Designing an antibody Fv against a Chromobacterium VCBS domain-containing protein

The target is a VCBS domain-containing protein from Chromobacterium: AKDGTAHDITVVVNGVNDAATFSGNDAGAVTEDLNVSAANTLDYSGKLNVADADQGQASFDTTRVDNKTNNLGSITIDADGNWHYSVDNAKVQYLGQGDTRTEVFTVYAKDGTAHDITVVVNGVND

The starting Fv, with VH and VL each numbered sequentially, is: VH: QVQLQESGPGLVAPSQSLSITCTVSGFELTNDFLNWVRQPPGKGLEWLGMILSHDLTTYNSALKSRLSISKDNSKSQVFLKMNSLHTDDTARYYCARSDNNALSYWGQGTTLTVSS VL: DIVLTQSPASLSASVGETVTITCRASGNVLGLVAWYQQKQGKSPQLLVYYASNLADGVPSRFSGSGSGTQYSLKINSLQPDDFGSYYCQHDITDLQTFGGGTKLEIK

Folding the sequences together gives this model.
């Protein structure tokens, strides 16, 4: 029958595999020499929210962070979507006032759906 | 396959404005970095600018006052606009996509001639 | 702005020879240098990124090296298909520039 699948192509076992959807904070900024940690890093924390249409309880894969750009810093993300960017302040001292460097990371929900986090590093004059 | 194709007016008079379109396929434009580069006849490559994540843009310092880059994700297009054209703006104009901050994919380029 | 100075501006060499092209940056670019080849009438093509990583499909006779402000592209055992122009580029900031180029002519 051609069609009894009306919408049922198979359900669905999650057939909607509706890809996870994201909200919250996916961008940040740090500034050279500002708010430098005791370990001499520039740090930014944000939170990205994820939802899965089937259960509403999607979470992040904490083991997958890919660099979309050649990043000087790094990011971590926990299962709840709290993410943290860090870069060594010494590595970004070359930036002058008005100069920027944009660093992009890809994070993943547990279903494999990707989302990018962008951090801008701002320079200063010394 | 990733493809980029430039299209533009070909010939434009001095003091007018230029609009060149880069149409892309094989990837989603929303979060990718797209660059514009030009090459005057017989000369080297000159980076013009790029559009980054969250529609941030950066431009060649010497040309910034005349340049604008924008995109339309639903049409898979990136636009370069340049005002106040001079004959020195005669060049082949390329769009290129960055991967790992290197320009891994280039269009074939489109030639602009600025002449009376 | 970082300025990239390539040398030589042009050179001629025979098939089978080895040549080196240099790129000097006006400030430290932390290895964030790419190299491109442009054959006459064609679009540029990426050869090397992050100073020394070969792009997919690039023959191993090409190699990049360098650190700080000094970078080089070396072409071993030149082939006829290697003539054309070569450009370096940095990506240390969101304002990027190319070197002035090196034209390689095969004798």
């Amino acid at each position: 029958a051609k069609d009894g699948t009306a919408h049922d192509i198979t359900v669905v076992v999650n057939g909607v595999n509706d890809a996870a959807t994201f909200s919250g904070n996916d961008a940040g900024a740090v500034t050279e020499d500002l708010n430098v940690s005791a370990a001499n890093t520039l740090d930014y924390s944000g939170k990205l929210n994820v939802a899965d249409a089937d259960q509403g309880q999607a979470s992040f894969d904490t083991t997958r962070v890919d660099n979309k750009t050649n990043n000087l810093g790094s990011i971590t993300i926990d299962a709840d979507g709290n993410w943290h960017y860090s870069v060594d302040n010494a590595k970004v001292q070359y930036l002058g006032q008005g100069d920027t460097r944009t660093e992009v990371f890809t994070v993943y929900a547990k279903d494999g759906t990707a989302h990018d986090i962008t951090v801008v590093v701002n320079g200063v004059n010394d | 396959q990733v493809q980029l194709q430039e299209s533009g007016p070909g010939l434009v008079a001095p003091s007018q404005s230029l609009s060149i379109t880069c149409t892309v396929s094989g990837f989603e434009l929303t979060n990718d970095f797209l660059n514009w580069v030009r090459q005057p006849p017989g000369k080297g490559l000159e980076w013009l600018g790029m559009i980054l994540s969250h529609d941030l843009t950066t431009y060649n310092s010497a040309l910034k006052s005349r340049l604008s880059i924008s995109k339309d994700n639903s049409k898979s297009q990136v636009f370069l606009k340049m005002n106040s054209l001079h004959t020195d703006d005669t060049a082949r104009y390329y769009c290129a996509r960055s991967d790992n901050n290197a320009l891994s994919y280039w269009g074939q380029g489109t030639t602009l001639t600025v002449s009376s | 702005d970082i300025v990239l100075t390539q040398s030589p501006a042009s050179l001629s060499a025979s098939v089978g020879e080895t040549v080196t092209i240099t790129c000097r940056a006006s400030g430290n670019v932390l290895g964030l240098v790419a190299w491109y080849q442009q054959k006459q009438g064609k679009s540029p093509q990426l050869l090397v990124y992050y100073a020394s990583n070969l792009a997919d499909g690039v023959p191993s006779r090409f190699s990049g090296s360098g650190s700080g402000t000094q970078y080089s592209l070396k072409i071993n055992s030149l082939q006829p298909d290697d003539f054309g122009s070569y450009y370096c580029q940095h990506d240390i900031t969101d304002l990027q520039t190319f070197g002035g180029g090196t034209k390689l002519e095969i004798k």

Every structure and binding outcome here is a computed prediction, and none comes from an experiment.

Is VH asparagine 31 to arginine good or bad for binding? Good, the prediction says. In CDR-H1, Asn31 offers only a backbone hydrogen bond to the target's Lys68. Arginine keeps it and adds a hydrogen bond to target Thr106 and a salt bridge to Asp116, which apparently outweigh placing a positive charge near Lys68. This mutant becomes the running best.

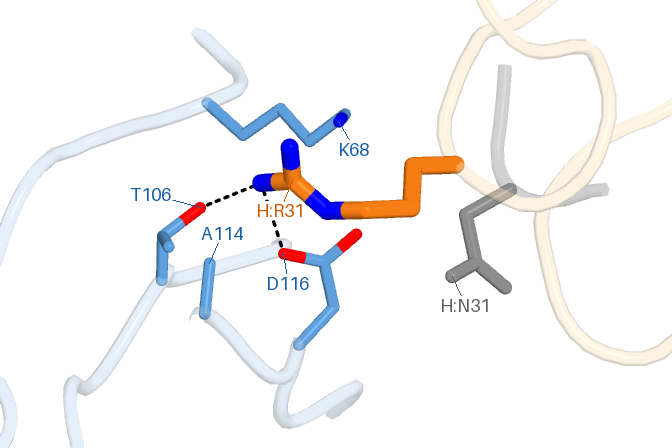
VH asparagine 31 (gray) to arginine (orange), with target Lys68, Thr106, Ala114 and Asp116 in blue. Here and below, any dashes link polar atoms that lie close in one sampled model; the text follows the consensus of the predictions, so the two can differ.

Would VL aspartate 94 to tyrosine disrupt binding? Yes, predicted binding is badly disrupted. Asp94, in CDR-L3, lies against target Thr100, Arg101 and Thr102 and hydrogen bonds to both threonines. With tyrosine, the Fv finds no reliable placement on the target. A bulky ring probably cannot copy the close fit of a small carboxylate, so Asp94 stays.

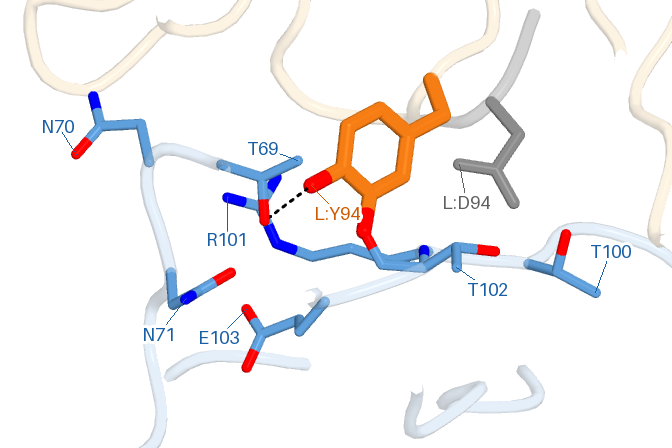
VL aspartate 94 to tyrosine, with target Thr100, Arg101, Thr102 and nearby residues.

What is the call on VH histidine 54 to asparagine: keep, cut or indifferent? Keep; predicted binding improves. His54, in CDR-H2, hydrogen bonds to target Asp26, whereas asparagine only grazes Thr118. VL Asn28 gains packing on target Tyr94, but the salt bridge from VH Asp32 to target Lys68 disappears, as do two other hydrogen bonds. These contacts do not explain the gain. Asn54 joins the running best.

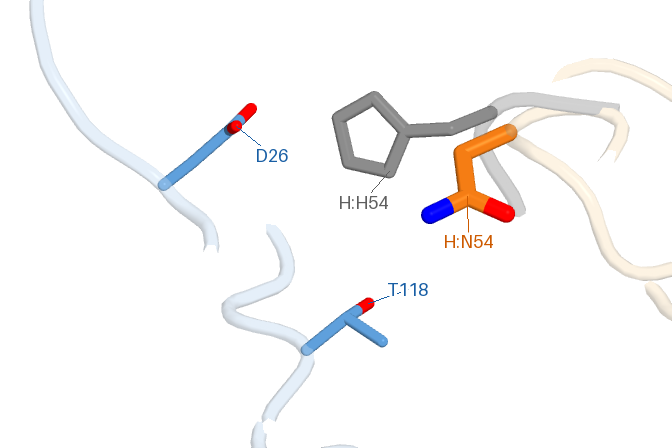
VH histidine 54 to asparagine, with target Asp26 and Thr118.

Is the mutant with VH asparagine 100 to serine and VL leucine 32 to aspartate better, worse or a tie? Worse, as modelled. In CDR-H3, serine loses the backbone hydrogen bonds of Asn100 to target Lys68 and Asn70. In CDR-L1, aspartate trades leucine's packing on Asn70 for a hydrogen bond to it and a salt bridge to target Arg101. The new bonds may not repay the lost ones, though either edit could be responsible. Both are dropped.

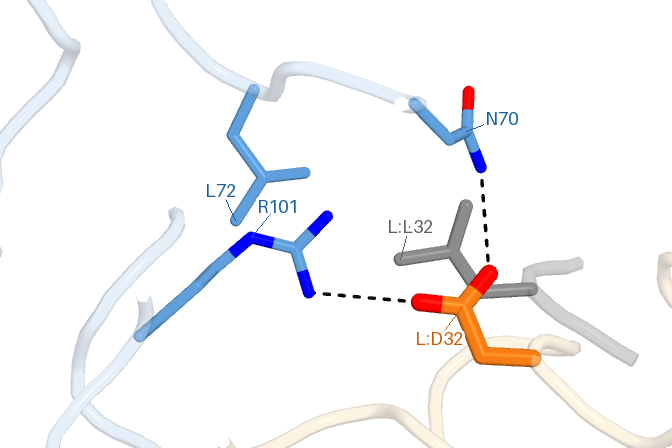
VL leucine 32 to aspartate, with target Asn70, Leu72 and Arg101.

Does VH arginine 31 to lysine gain or lose affinity? It loses predicted affinity. The backbone bond to target Lys68 survives, but the salt bridge to Asp116 does not. Positive charge alone seems insufficient, perhaps because the bridge needs arginine's longer reach and broad guanidinium group. Arg31 stays.

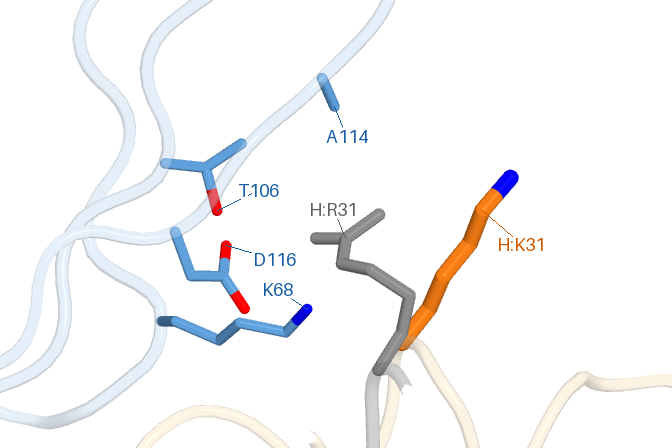
VH arginine 31 to lysine, with target Lys68, Thr106, Ala114 and Asp116.

Could VH arginine 31 to aspartate weaken the interaction? Yes, it is expected to. An acid removes the like-charge pairing with target Lys68, yet forms no salt bridge to it and gives up the one to Asp116. Only the backbone bond remains, as with asparagine and lysine. Reaching Asp116 looks like arginine's advantage, and it is retained.

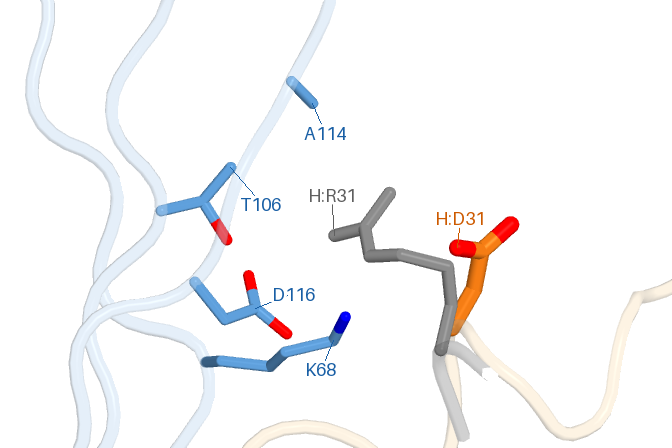
VH arginine 31 to aspartate, with target Lys68, Thr106, Ala114 and Asp116.

Are VH leucine 52 to valine and VL tyrosine 50 to asparagine together good or bad for binding? Bad, by prediction. The shorter valine loses CDR-H2's light touch on target Thr102 and Val104. In CDR-L2, Tyr50 has no stable contact, while asparagine hydrogen bonds to target Asn70. However, VH Asn100 and VL Asp91 both lose their bonds to Asn70, so the new partner may be displacing existing ones. Neither edit is tested alone or kept.

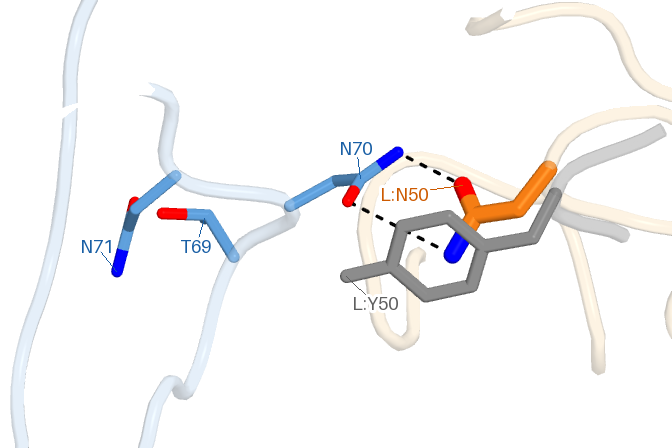
VL tyrosine 50 to asparagine, with target Thr69, Asn70 and Asn71.

Would VH asparagine 100 to lysine with VL isoleucine 92 to phenylalanine disrupt binding? No, the pair enhances predicted binding. Lysine keeps the backbone bond to target Asn70 but loses the one to Lys68. Phenylalanine, in CDR-L3, keeps isoleucine's backbone bond to target Arg101 and adds packing on Leu72, Tyr94 and Leu95. An aromatic ring suits that hydrophobic patch, although the credit cannot be split between the edits. Both enter the running best.

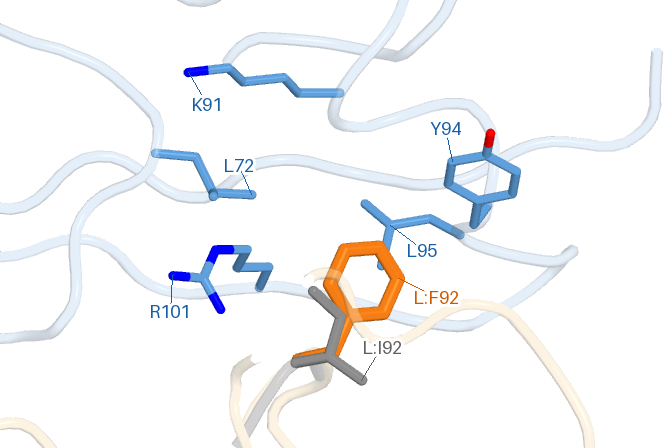
VL isoleucine 92 to phenylalanine, with target Leu72, Lys91, Tyr94, Leu95 and Arg101.

On this running best, is VL aspartate 94 to tyrosine a keep, a cut or indifferent? Cut; predicted binding worsens greatly. Tyrosine keeps packing and a backbone bond at target Thr100, but loses every contact with Arg101 and Thr102. The two newly adopted residues do not make up for it.

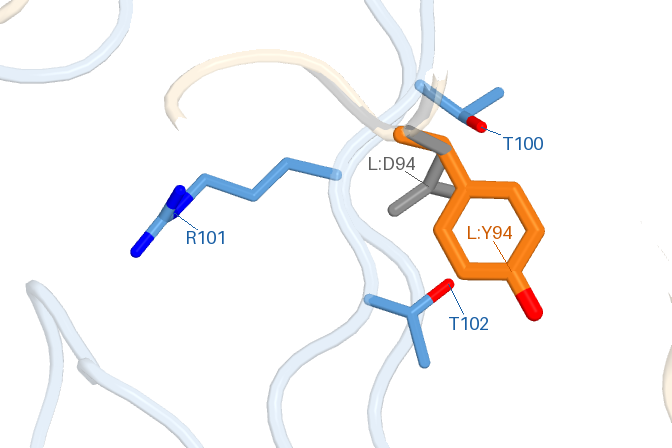
VL aspartate 94 to tyrosine, with target Thr100, Arg101 and Thr102.

Does VL leucine 32 to aspartate with VL aspartate 94 to tyrosine come out better, worse or tied? Far worse, in the model. Asp32 adds a hydrogen bond to target Asn70 and a salt bridge to Arg101, but the tyrosine merely rests on Thr100, with none of Asp94's hydrogen bonds. VH Lys100 also loses its bond to Asn70. An acid elsewhere does not seem to replace Asp94, and the pair is discarded.

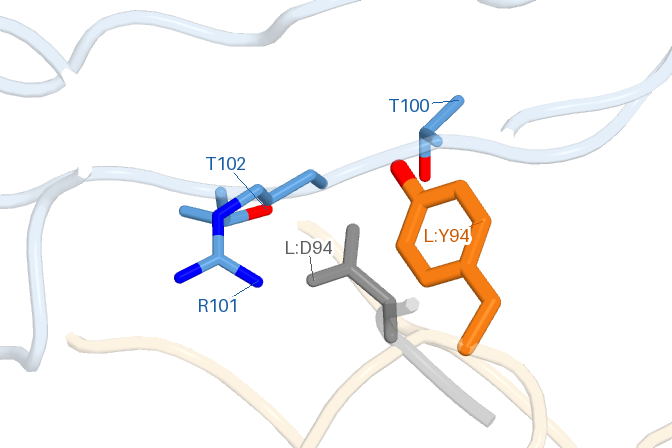
VL aspartate 94 to tyrosine, with target Thr100, Arg101 and Thr102.

Does VH serine 53 to threonine gain or lose affinity? Neither; predicted affinity is about unchanged. This CDR-H2 serine brushes target Asp116, and threonine hydrogen bonds to it. The bond may add little because VH Arg31 already engages that carboxylate. Ser53 remains.

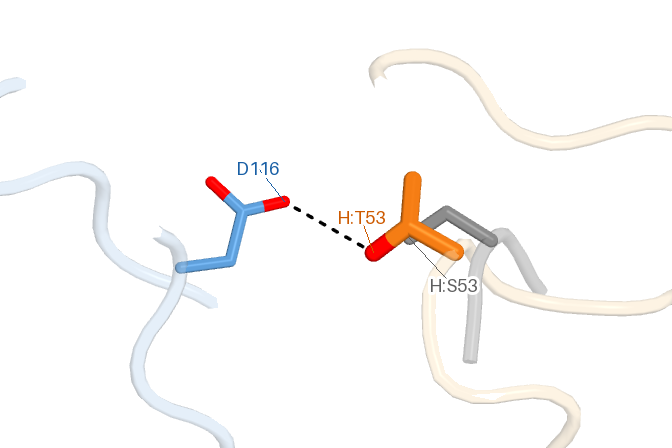
VH serine 53 to threonine, with target Asp116.

Could VH leucine 52 to phenylalanine with VL aspartate 94 to glycine weaken the interaction? Yes, it is predicted to weaken it severely, and no dependable bound arrangement emerges. Phenylalanine adds bulk where leucine skims target Thr102 and Val104, while glycine removes the side chain that fits against Thr100 through Thr102. The tyrosine mutants make the loss of Asp94 the likelier cause, but Phe52 may contribute. Neither is kept.

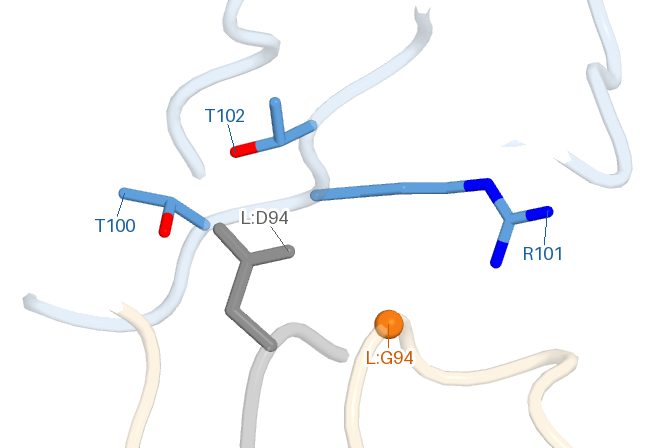
VL aspartate 94 to glycine, with target Thr100, Arg101 and Thr102.

Are VH lysine 100 to proline and VL phenylalanine 92 to isoleucine good or bad for binding? Very bad, as computed. Proline packs on target Lys68 and still has a backbone bond to Asn70, but neighboring VH Asn101 loses its packing on target Thr69. Isoleucine keeps the backbone bond to target Arg101 and gives up the patch of Leu72, Tyr94 and Leu95. Either edit could do the damage, and both are rejected.

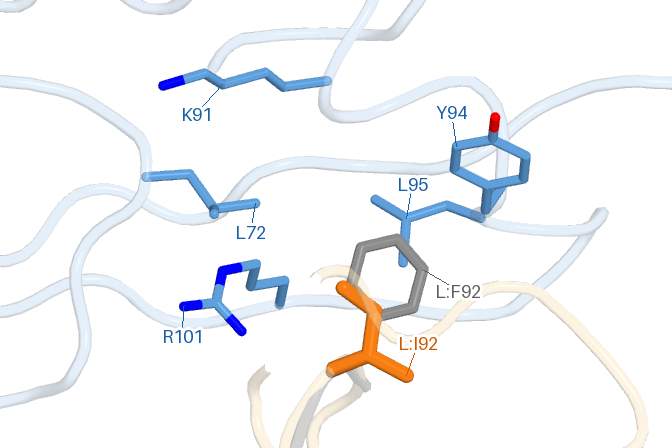
VL phenylalanine 92 to isoleucine, with target Leu72, Lys91, Tyr94, Leu95 and Arg101.

Would VH leucine 56 to isoleucine disrupt binding? No, predicted binding looks undisturbed. This CDR-H2 position exchanges a faint contact with target Thr102 for one with Thr118, to which VH Asn54 gains a hydrogen bond. So peripheral a site seems to accept either isomer, and Leu56 stays.

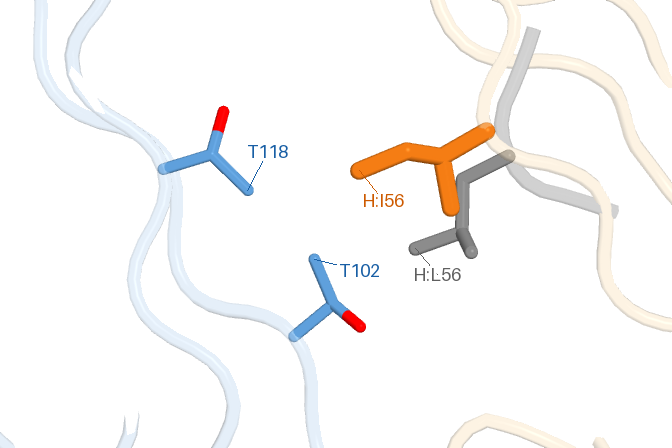
VH leucine 56 to isoleucine, with target Thr102 and Thr118.

What is the call on VL aspartate 91 to leucine with VL threonine 93 to glutamine: keep, cut or indifferent? Cut; predicted binding falls sharply. In CDR-L3, leucine keeps the backbone bond to target Arg101 but cannot make aspartate's hydrogen bond to Asn70. Glutamine exchanges threonine's packing on target Leu95 and Asp99 for a hydrogen bond to Asp99. The Fv shifts, loosening VH Lys100 from target Asn70 and VL Leu30 from target Tyr94. One or both original residues probably help seat the loop.

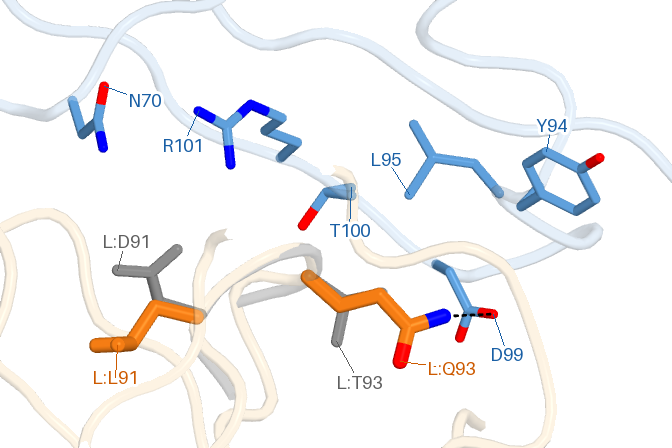
VL aspartate 91 to leucine and threonine 93 to glutamine, with target Asn70, Tyr94, Leu95, Asp99, Thr100 and Arg101.

Is the VL leucine 30 to proline mutant better, worse or a tie? A predicted tie. In CDR-L1, leucine packs on target Leu72, Lys91 and Tyr94, while proline reaches only Tyr94. Elsewhere, contacts with target Asn70 rearrange and VH Asn54 gains a bond to target Thr118, so gains may offset losses. The running best keeps Leu30.

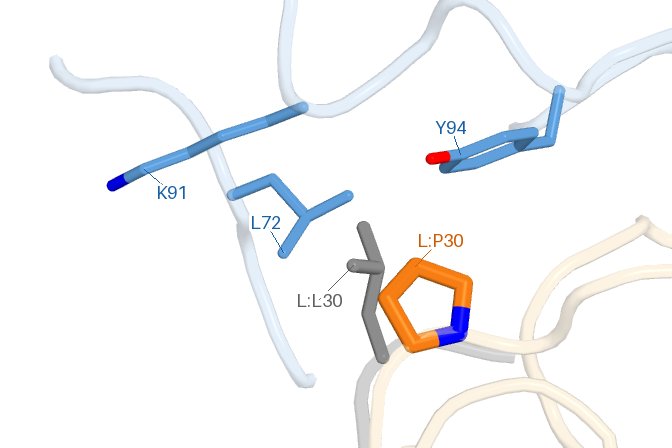
VL leucine 30 to proline, with target Leu72, Lys91 and Tyr94.

Does VH lysine 100 to proline alone gain or lose affinity? It loses a great deal of predicted affinity. The backbone bond to target Asn70 gives way to glancing contacts with Lys68, Thr69 and Asn70. The Fv moves, breaking the salt bridge from VH Arg31 to target Asp116 and the packing of VL Leu30 on target Tyr94. Proline's rigid ring plausibly distorts CDR-H3. This edit could account for the earlier proline pair's result by itself, so Phe92's separate worth stays uncertain. Lys100 remains.

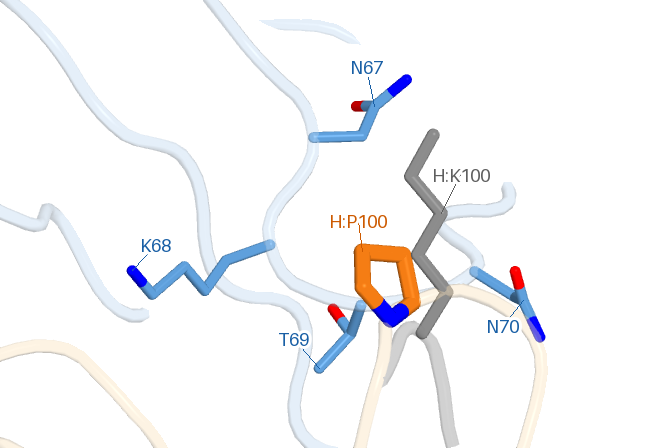
VH lysine 100 to proline, with target Asn67, Lys68, Thr69 and Asn70.

The best design overall carries VH Arg31, Asn54 and Lys100 with VL Phe92. It is predicted to bind far better than the start, with a confidently modelled interface: VH: QVQLQESGPGLVAPSQSLSITCTVSGFELTRDFLNWVRQPPGKGLEWLGMILSNDLTTYNSALKSRLSISKDNSKSQVFLKMNSLHTDDTARYYCARSDKNALSYWGQGTTLTVSS VL: DIVLTQSPASLSASVGETVTITCRASGNVLGLVAWYQQKQGKSPQLLVYYASNLADGVPSRFSGSGSGTQYSLKINSLQPDDFGSYYCQHDFTDLQTFGGGTKLEIK

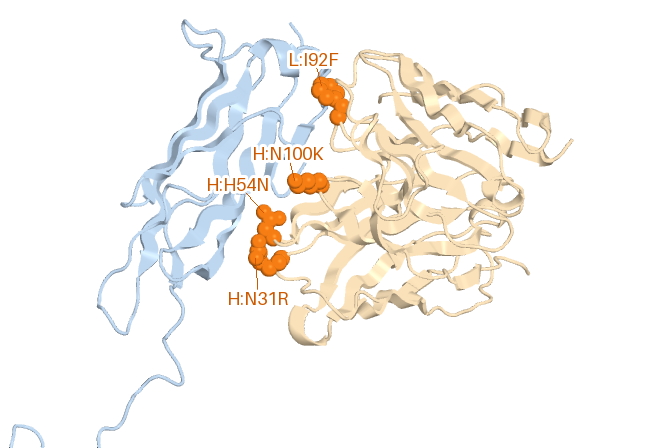
The final complex, with the target pale blue, the binder pale orange and the side chains that differ from the start as orange spheres.

For this target, the predictions favor aspartate at VL 94, hydrogen bonding along the target's Thr100 to Thr102 strand, and arginine at VH 31, reaching target Asp116. They favor holding the target's Lys68 to Asn70 loop with VH Phe33, the backbone of VH Lys100, VH Asn101 and a polar VL Asp91. The target's Leu72, Tyr94 and Leu95 patch appears to suit hydrophobic cover from VL Phe92 and Leu30, with a compact VL Thr93 alongside, though the evidence for Phe92 and Thr93 comes only from paired edits. Asparagine is preferred to histidine at VH 54 for unclear reasons, and conservative edits at VH 53 and 56 matter little.

The predictions argue against replacing VL Asp94, putting proline at VH 100, or using lysine or aspartate at VH 31. They also discourage trading established contacts for new polar ones around target Asn70 and Arg101, since a fresh hydrogen bond or salt bridge does not ensure a better design.